The target is a bacterial biotin/lipoyl attachment domain-containing protein.

Target sequence: MVEVRLPQLGDSVTKAVVTSWLKAEGDRVEKDEPLLEVTTDKVTVEVPAEVSGVLKEIVAKEGDHVRMDDVLCRIEEG

Starting nanobody, numbered sequentially along the chain: DVQLVESGGGLVQPGGSLRLSCAASESFSSGSMMAWYRQGPGEQRELVAVIASNGRTNYADSVKGRFTISRDNAKNMVYLLMSNLRPEDTAVYYCNRNLRYPWGQGTQVTVSS

In silico complex, binder last:
């Protein structure tokens, strides 16, 4: 199971808010495919899948505040 | 393995313009999110501009109205058009795919009279 975490948004940016999910649990995803959007105080960015597989668990829900090391979702690779 | 090479930097006077280019080492037709970061002398690296997989753009407040990110998926190129440049825009500019390291060498932009 591969964990997807908040990407590096800048050396001083450590948190964001989950603004929308683009995929649902059970969906097939491909590497680099956008999974969700997160918003910092400056920008909204897409968070891409690290691997191809099945999106098994959404951990951070829309509206959640998330930090640099927080798990956003889990992908079963394959 | 996609590698990115930044180019187009140089010395420019305040108020001037430059277009930075970012070339990808291989074709990828799926929309990846592409971004430009910069790091000024003695500063932390900051996100400057983002173009999402669907083409939507976002900019840091410090560059809004002056910088334009664009992409040409057929050529595997991403551009940063910088207009009305100021001395505080002096930095090494880095392009990035999907907000992941490693970082390339970057391209130096120096705005000085």
């Amino acid at each position: 199971m591969v964990e997807v975490r908040l990407p590096q948004l800048g050396d001083s940016v450590t948190k964001a808010v989950v603004t929308s999910w683009l995929k649902a649990e059970g969906d097939r995803v491909e590497k680099d495919e956008p999974l969700l959007e997160v918003t910092t105080d400056k920008v909204t960015v897409e968070v891409p899948a690290e691997v191809s597989g099945v999106l098994k668990e959404i951990v951070a829900k829309e509206g959640d505040h998330v930090r640099m090391d927080d798990v956003l979702c889990r992908i079963e690779e394959g | 393995d996609v590698q990115l090479v930044e180019s187009g930097g140089g010395l420019v006077q305040p108020g001037g313009s430059l277009r930075l280019s970012c070339a990808a080492s291989e074709s990828f037709s799926s929309g990846s999110m592409m971004a430009w970061y910069r790091q000024g002398p003695g500063e932390q690296r900051e996100l400057v501009a983002v173009i999402a997989s669907n083409g939507r753009t976002n900019y840091a407040d410090s560059v809004k109205g002056r910088f334009t990110i664009s992409r040409d998926n057929a050529k595997n190129m991403v551009y940063l058009l910088m207009s009305n440049l100021r001395p505080e825009d002096t930095a090494v500019y880095y392009c990035n795919r999907n907000l992941r390291y490693p970082w390339g060498q970057g391209t130096q932009v120096t705005v000085s009279s």

All structures and outcomes here come from computed predictions of the interface, with no affinity measured.

## Mutant 1: positions 33 and 58

Replacing binder methionine 33 with glutamine and asparagine 58 with aspartate gives a predicted gain over the starting design. In CDR1, Gln33 keeps methionine's packing against target Val45 and Glu46 and adds a hydrogen bond to the Glu46 backbone. In CDR2, Asp58 behaves like asparagine, resting on target Val43 and bonding to the Thr44 backbone. The added bond may explain the gain, though neither replacement is tested alone. This mutant becomes the current lead.

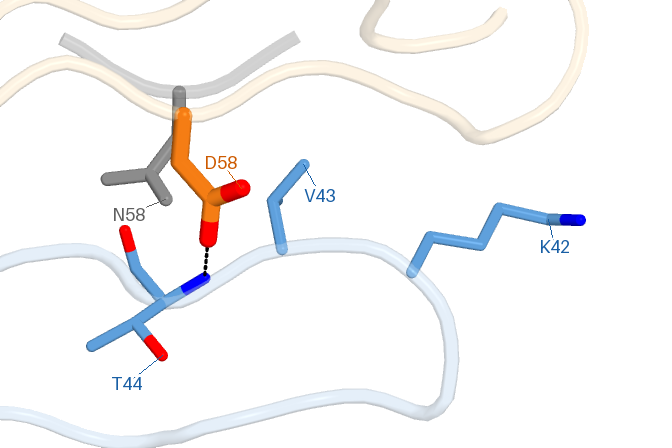
Asparagine 58 to aspartate, with the old side chain in gray, the new one in orange, and target Lys42, Val43 and Thr44 in blue. In every panel, a dashed line is a polar contact in that particular model; the text goes by what most predictions agree on, which may be fewer bonds.

## Mutant 2: position 54

Asparagine 54 to isoleucine, in the binder's CDR2, scores below the current lead. Both side chains only graze target Glu46, and binder Asp61 gains a contact with target Lys42. These contacts do not explain the loss. Asn54 stays.

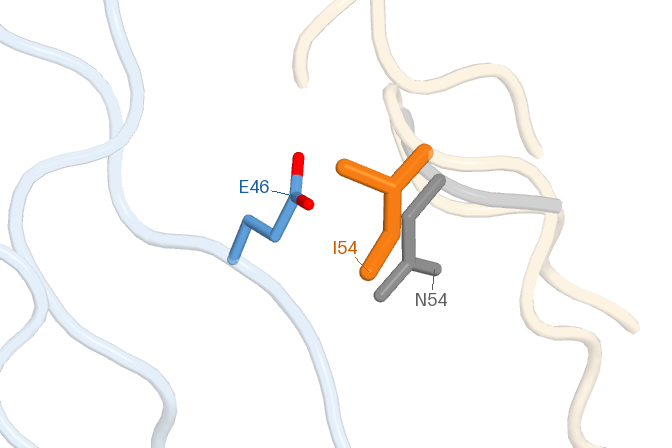
Asparagine 54 to isoleucine, with target Glu46.

## Mutant 3: positions 53 and 100

Binder serine 53 to asparagine with arginine 100 to lysine is predicted to destabilize the complex severely. In the current lead, Ser53 in CDR2 hydrogen-bonds to target Glu46 through both backbone and side chain, while Arg100 in CDR3 forms a salt bridge with target Asp32. The mutant cannot be placed reliably. Both replacements are chemically conservative, so precise geometry may matter at either site. Neither is kept.

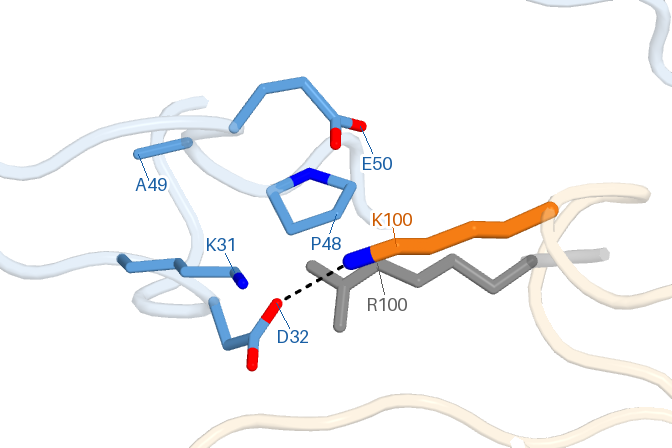
Arginine 100 to lysine, with target Lys31, Asp32, Pro48, Ala49 and Glu50.

## Mutant 4: positions 53 and 101

For binder serine 53 to valine with tyrosine 101 to leucine, the predicted effect is negative. Val53 retains its backbone bond to target Glu46 and packs against Pro34 and Glu46, but has no hydroxyl for the second bond. In CDR3, Tyr101 only brushes target Gln8, and leucine makes no lasting contact. The missing hydroxyl is a plausible but unisolated cause. Both replacements are dropped.

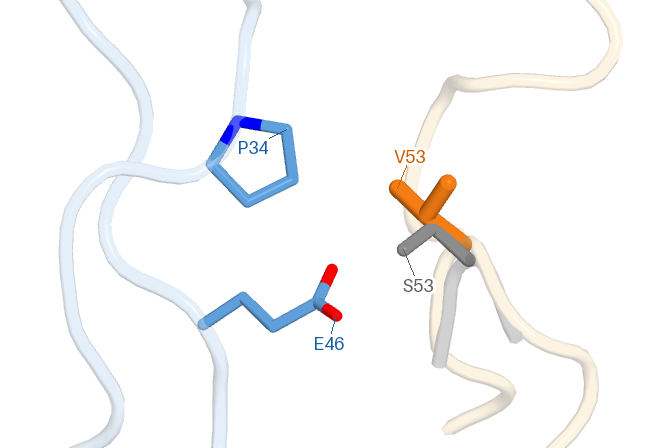
Serine 53 to valine, with target Pro34 and Glu46.

## Mutant 5: position 56

Arginine 56 to leucine, in the binder's CDR2, brings a large predicted loss. Arginine forms a salt bridge with target Glu37, packs against Thr44 and bonds to its backbone. Leucine offers neither charge nor a side-chain hydrogen-bond donor, and no dependable binding mode emerges. Arg56 remains, apparently an anchor on this acidic strand.

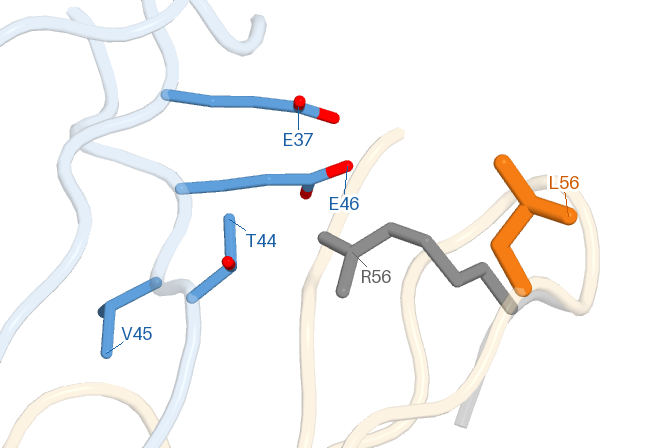
Arginine 56 to leucine, with target Glu37, Thr44, Val45 and Glu46.

## Mutant 6: positions 50 and 56

Binder valine 50 to tryptophan with arginine 56 to asparagine scores far below the current lead, and its placement is uncertain. Val50, in CDR2, sits against target Val45, where tryptophan may be too bulky. Asparagine cannot reproduce the salt bridge to target Glu37, which might alone account for the loss. The current lead stands.

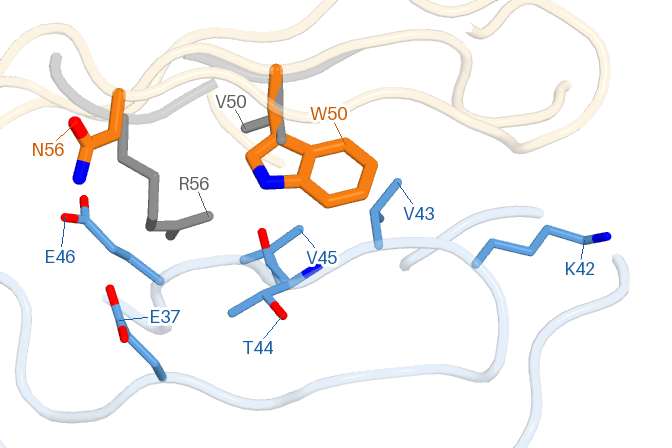
Valine 50 to tryptophan and arginine 56 to asparagine, overlaid on the earlier pose, with target Glu37 and Lys42 through Glu46.

## Mutant 7: position 33

Changing binder glutamine 33 to valine has a strongly negative predicted effect, leaving no trustworthy model of the complex. Gln33 lies along target Val45 and Glu46 and bonds to the latter's backbone. The original methionine managed without that bond, so valine's short, branched shape probably contributes as well. Gln33 is retained.

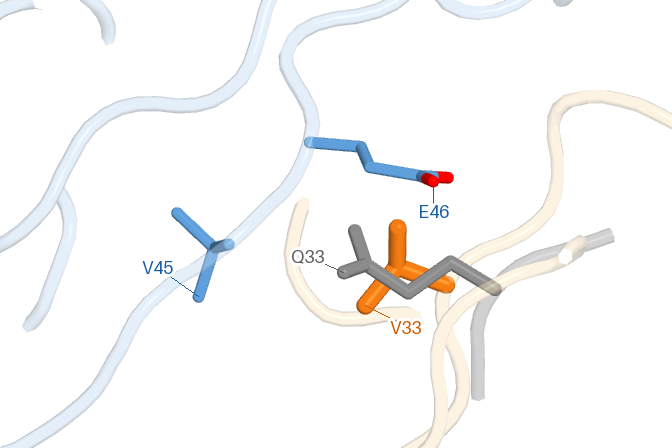
Glutamine 33 to valine, with target Val45 and Glu46.

## Mutant 8: position 52

Alanine 52 to leucine, in the binder's CDR2, is predicted to stabilize the complex. Alanine touches only target Glu46, whereas leucine also reaches Val45. The longer nonpolar side chain likely fills spare room and covers more of this hydrophobic spot. Leu52 joins the current lead.

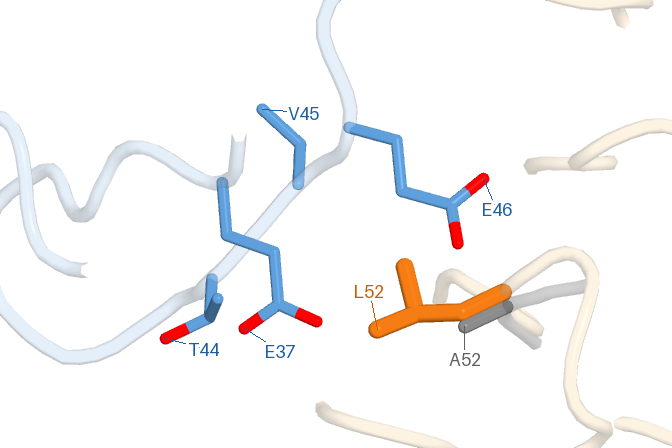
Alanine 52 to leucine, with target Glu37, Thr44, Val45 and Glu46.

## Mutant 9: positions 53 and 56

A predicted loss follows binder serine 53 to threonine with arginine 56 to tyrosine. Threonine preserves both hydrogen bonds to target Glu46 and adds packing against it and Pro34. Tyr56 gives up the salt bridge to target Glu37 without finding another stable partner, and binder Leu99 loses its backbone bond to target Gln8. Position 56 is the likelier cause, but neither replacement carries forward.

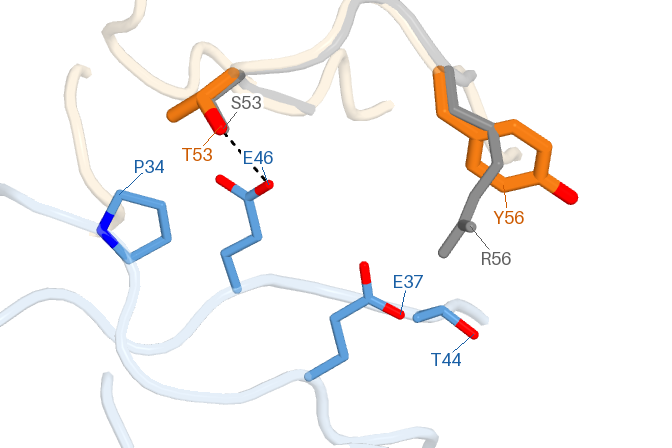
Serine 53 to threonine and arginine 56 to tyrosine, with target Pro34, Glu37, Thr44 and Glu46.

## Mutant 10: positions 33 and 58

Binder glutamine 33 to asparagine with aspartate 58 to glutamate scores well below the current lead and yields no convincing arrangement. One side chain loses a methylene and the other gains one. Asn33 may fall short of the target's Glu46 backbone, while Glu58 may fit poorly at Val43 and Thr44. Their effects cannot be separated, and both are discarded.

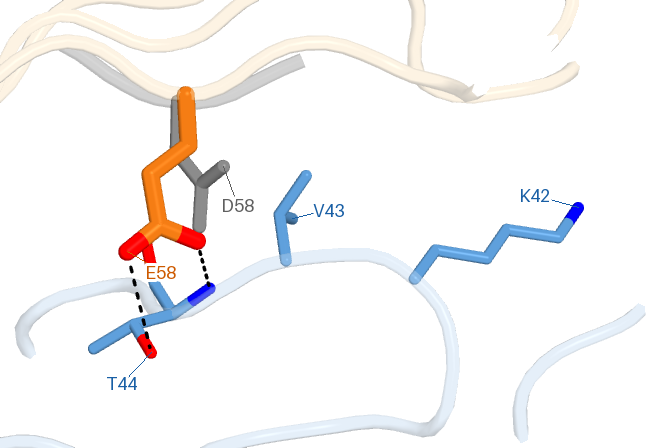
Aspartate 58 to glutamate, with target Lys42, Val43 and Thr44.

## Mutant 11: positions 59 and 98

Binder tyrosine 59 to methionine with asparagine 98 to lysine produces a steep predicted loss. Position 59, in CDR2, stays marginal to the interface. In CDR3, Lys98 trades packing on target Pro48 for a salt bridge to Asp32, but approaches the like-charged Lys31. Binder Arg100 loses its own bridge to target Asp32 and its bond to the Ala49 backbone, and binder Tyr101 leaves target Gln8. Lysine thus seems to displace an existing ion pair, which new packing between binder Leu52 and target Thr44 does not offset. The current lead is unchanged.

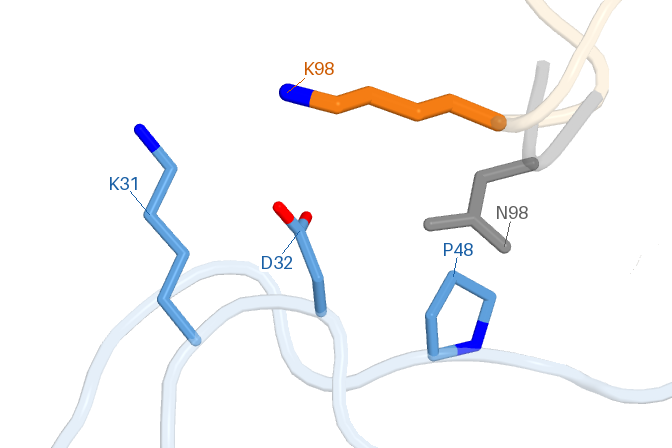
Asparagine 98 to lysine, with target Lys31, Asp32 and Pro48.

## Mutant 12: positions 53 and 58

Binder serine 53 to tyrosine with aspartate 58 to glutamate is predicted to destabilize the complex greatly. Tyr53 packs against target Pro34 but keeps only its backbone bond to Glu46. Glu58 loses the bond to target Thr44 and merely skims that region. Binder Val50 leaves target Val45, binder Leu99 loses its bond to target Gln8, and binder framework Tyr37 switches from the target's Gln8 backbone to that of Leu9. The larger side chains may disturb the overall fit, and neither is adopted.

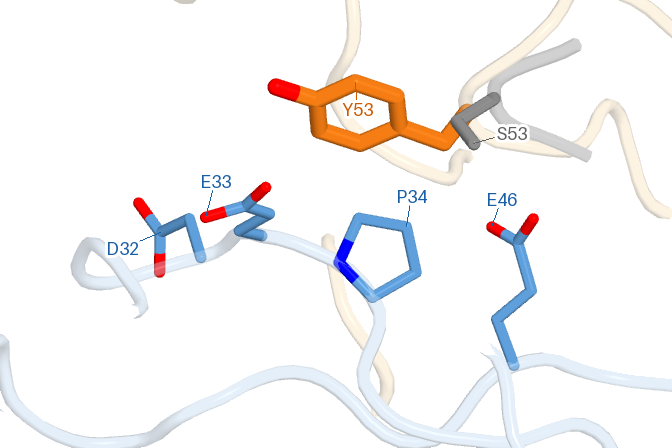
Serine 53 to tyrosine, with target Asp32, Glu33, Pro34 and Glu46.

## Mutant 13: position 98

With binder asparagine 98 to leucine, the predicted effect is sharply negative. The side chain moves from target Pro48 to Leu9 and Val45, and binder Val50 and Leu99 gain packing too. However, the binder framework loses Tyr37's bond to target Gln8, Gln44's contact with target Ser12 and Arg45's backbone pairing with target Asp11. Extra hydrophobic contact appears to come at the expense of the hold on this loop. Asn98 stays.

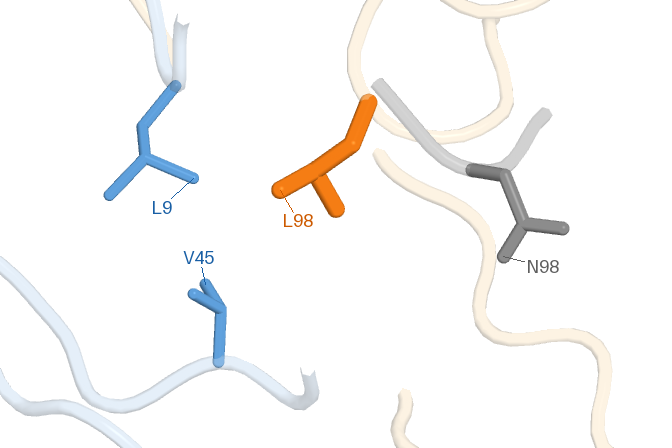
Asparagine 98 to leucine, the old binder overlaid on the new pose, with target Leu9 and Val45.

## Mutant 14: positions 33 and 58

Binder glutamine 33 to phenylalanine with aspartate 58 to leucine scores far below the current lead, without a credible docking position. The polar originals bond to the target backbone at Glu46 and Thr44, respectively. Neither nonpolar side chain can do so, which may leave those backbone groups unsatisfied. Both replacements are set aside.

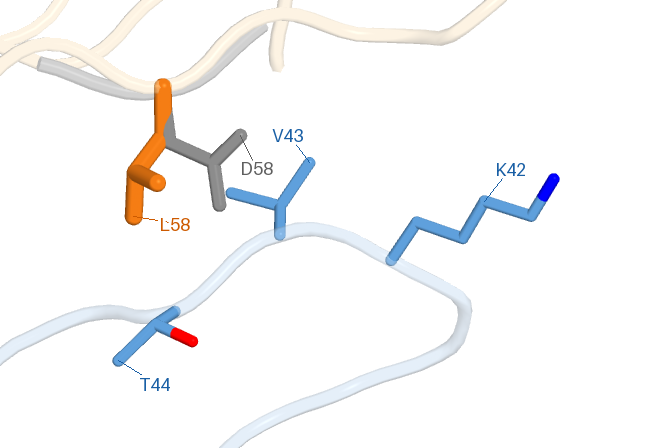
Aspartate 58 to leucine, overlaid on the earlier pose, with target Lys42, Val43 and Thr44.

## Mutant 15: positions 32 and 101

Binder serine 32 to arginine with tyrosine 101 to glycine has a positive predicted effect. Ser32, in CDR1, has no persistent partner, whereas arginine packs against target Asp32. Gly101 gives up tyrosine's contact with target Gln8, and binder Asn98 gains a bond to the target's Asp32 backbone. Positive charge near this acidic loop may help, although no salt bridge from Arg32 appears and neither replacement is isolated. Both enter the current lead.

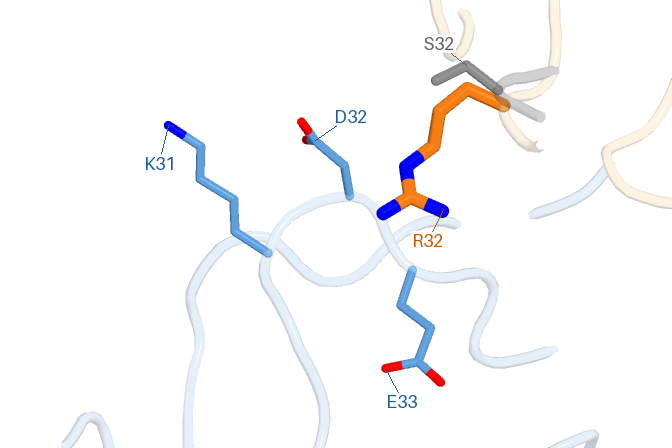
Serine 32 to arginine, with target Lys31, Asp32 and Glu33.

## Mutant 16: positions 52 and 98

Binder leucine 52 to tyrosine with asparagine 98 to leucine gives a large predicted loss, and the nanobody shifts on the target. Tyr52 exchanges target Val45 for packing and a backbone bond at Thr44, while still touching Glu46. Leu98 abandons target Asp32 and Pro48 for Val43 and Val45, and binder Leu99 picks up Pro48. Binder Tyr37, Gln44 and Arg45 lose contacts with target Gln8 and Asp11. This echoes Leu98 alone, so tyrosine's share is unclear. Neither is kept.

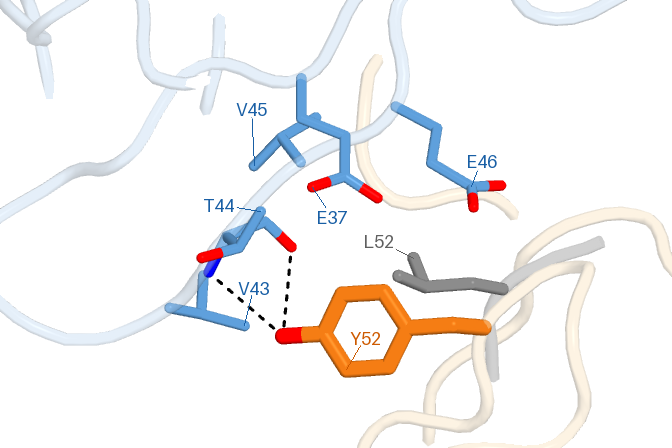
Leucine 52 to tyrosine, with target Glu37 and Val43 through Glu46.

## What the predictions favor

The best design is mutant 15, which carries Arg32, Gln33, Leu52, Asp58 and Gly101 and is predicted to bind far better than the starting nanobody.

Final sequence: DVQLVESGGGLVQPGGSLRLSCAASESFSSGRQMAWYRQGPGEQRELVAVILSNGRTDYADSVKGRFTISRDNAKNMVYLLMSNLRPEDTAVYYCNRNLRGPWGQGTQVTVSS

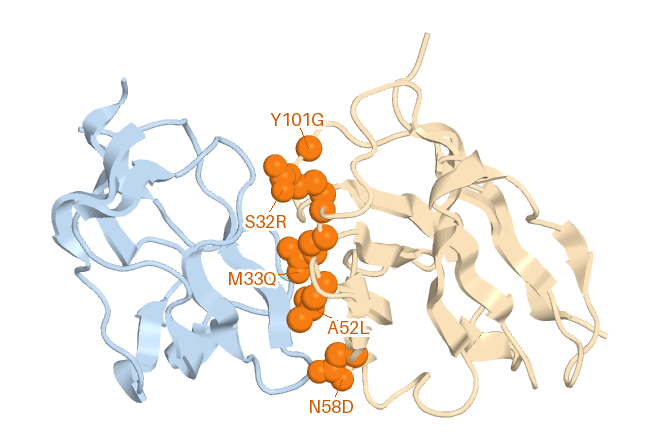
The final complex, with the target in pale blue, the binder in pale orange and side chains that differ from the start as orange spheres.

Along the target's Val43 to Glu46 strand, the predictions favor moderately sized hydrophobic side chains (binder Leu47, Val50 and Leu52) surrounded by well-placed polar ones. These are a long amide at binder position 33, a small hydroxyl at 53 and a short hydrogen-bonding side chain at 58. Arginines supply the salt bridges, binder Arg56 to target Glu37 and binder Arg97 and Arg100 to target Asp32. Binder Asn98 suits the site between target Asp32 and Pro48, while binder Tyr37, Gln44, Arg45 and Leu99 hold the target's Pro7 to Ser12 loop.

The clearest changes to avoid, each tested alone, are valine at binder position 33, leucine at 56 or 98 and, less severely, isoleucine at 54. Paired replacements also caution against tryptophan at 50, glutamate at 58 and lysine at 98. The predictions favor added packing where it leaves the existing hydrogen bonds and salt bridges intact.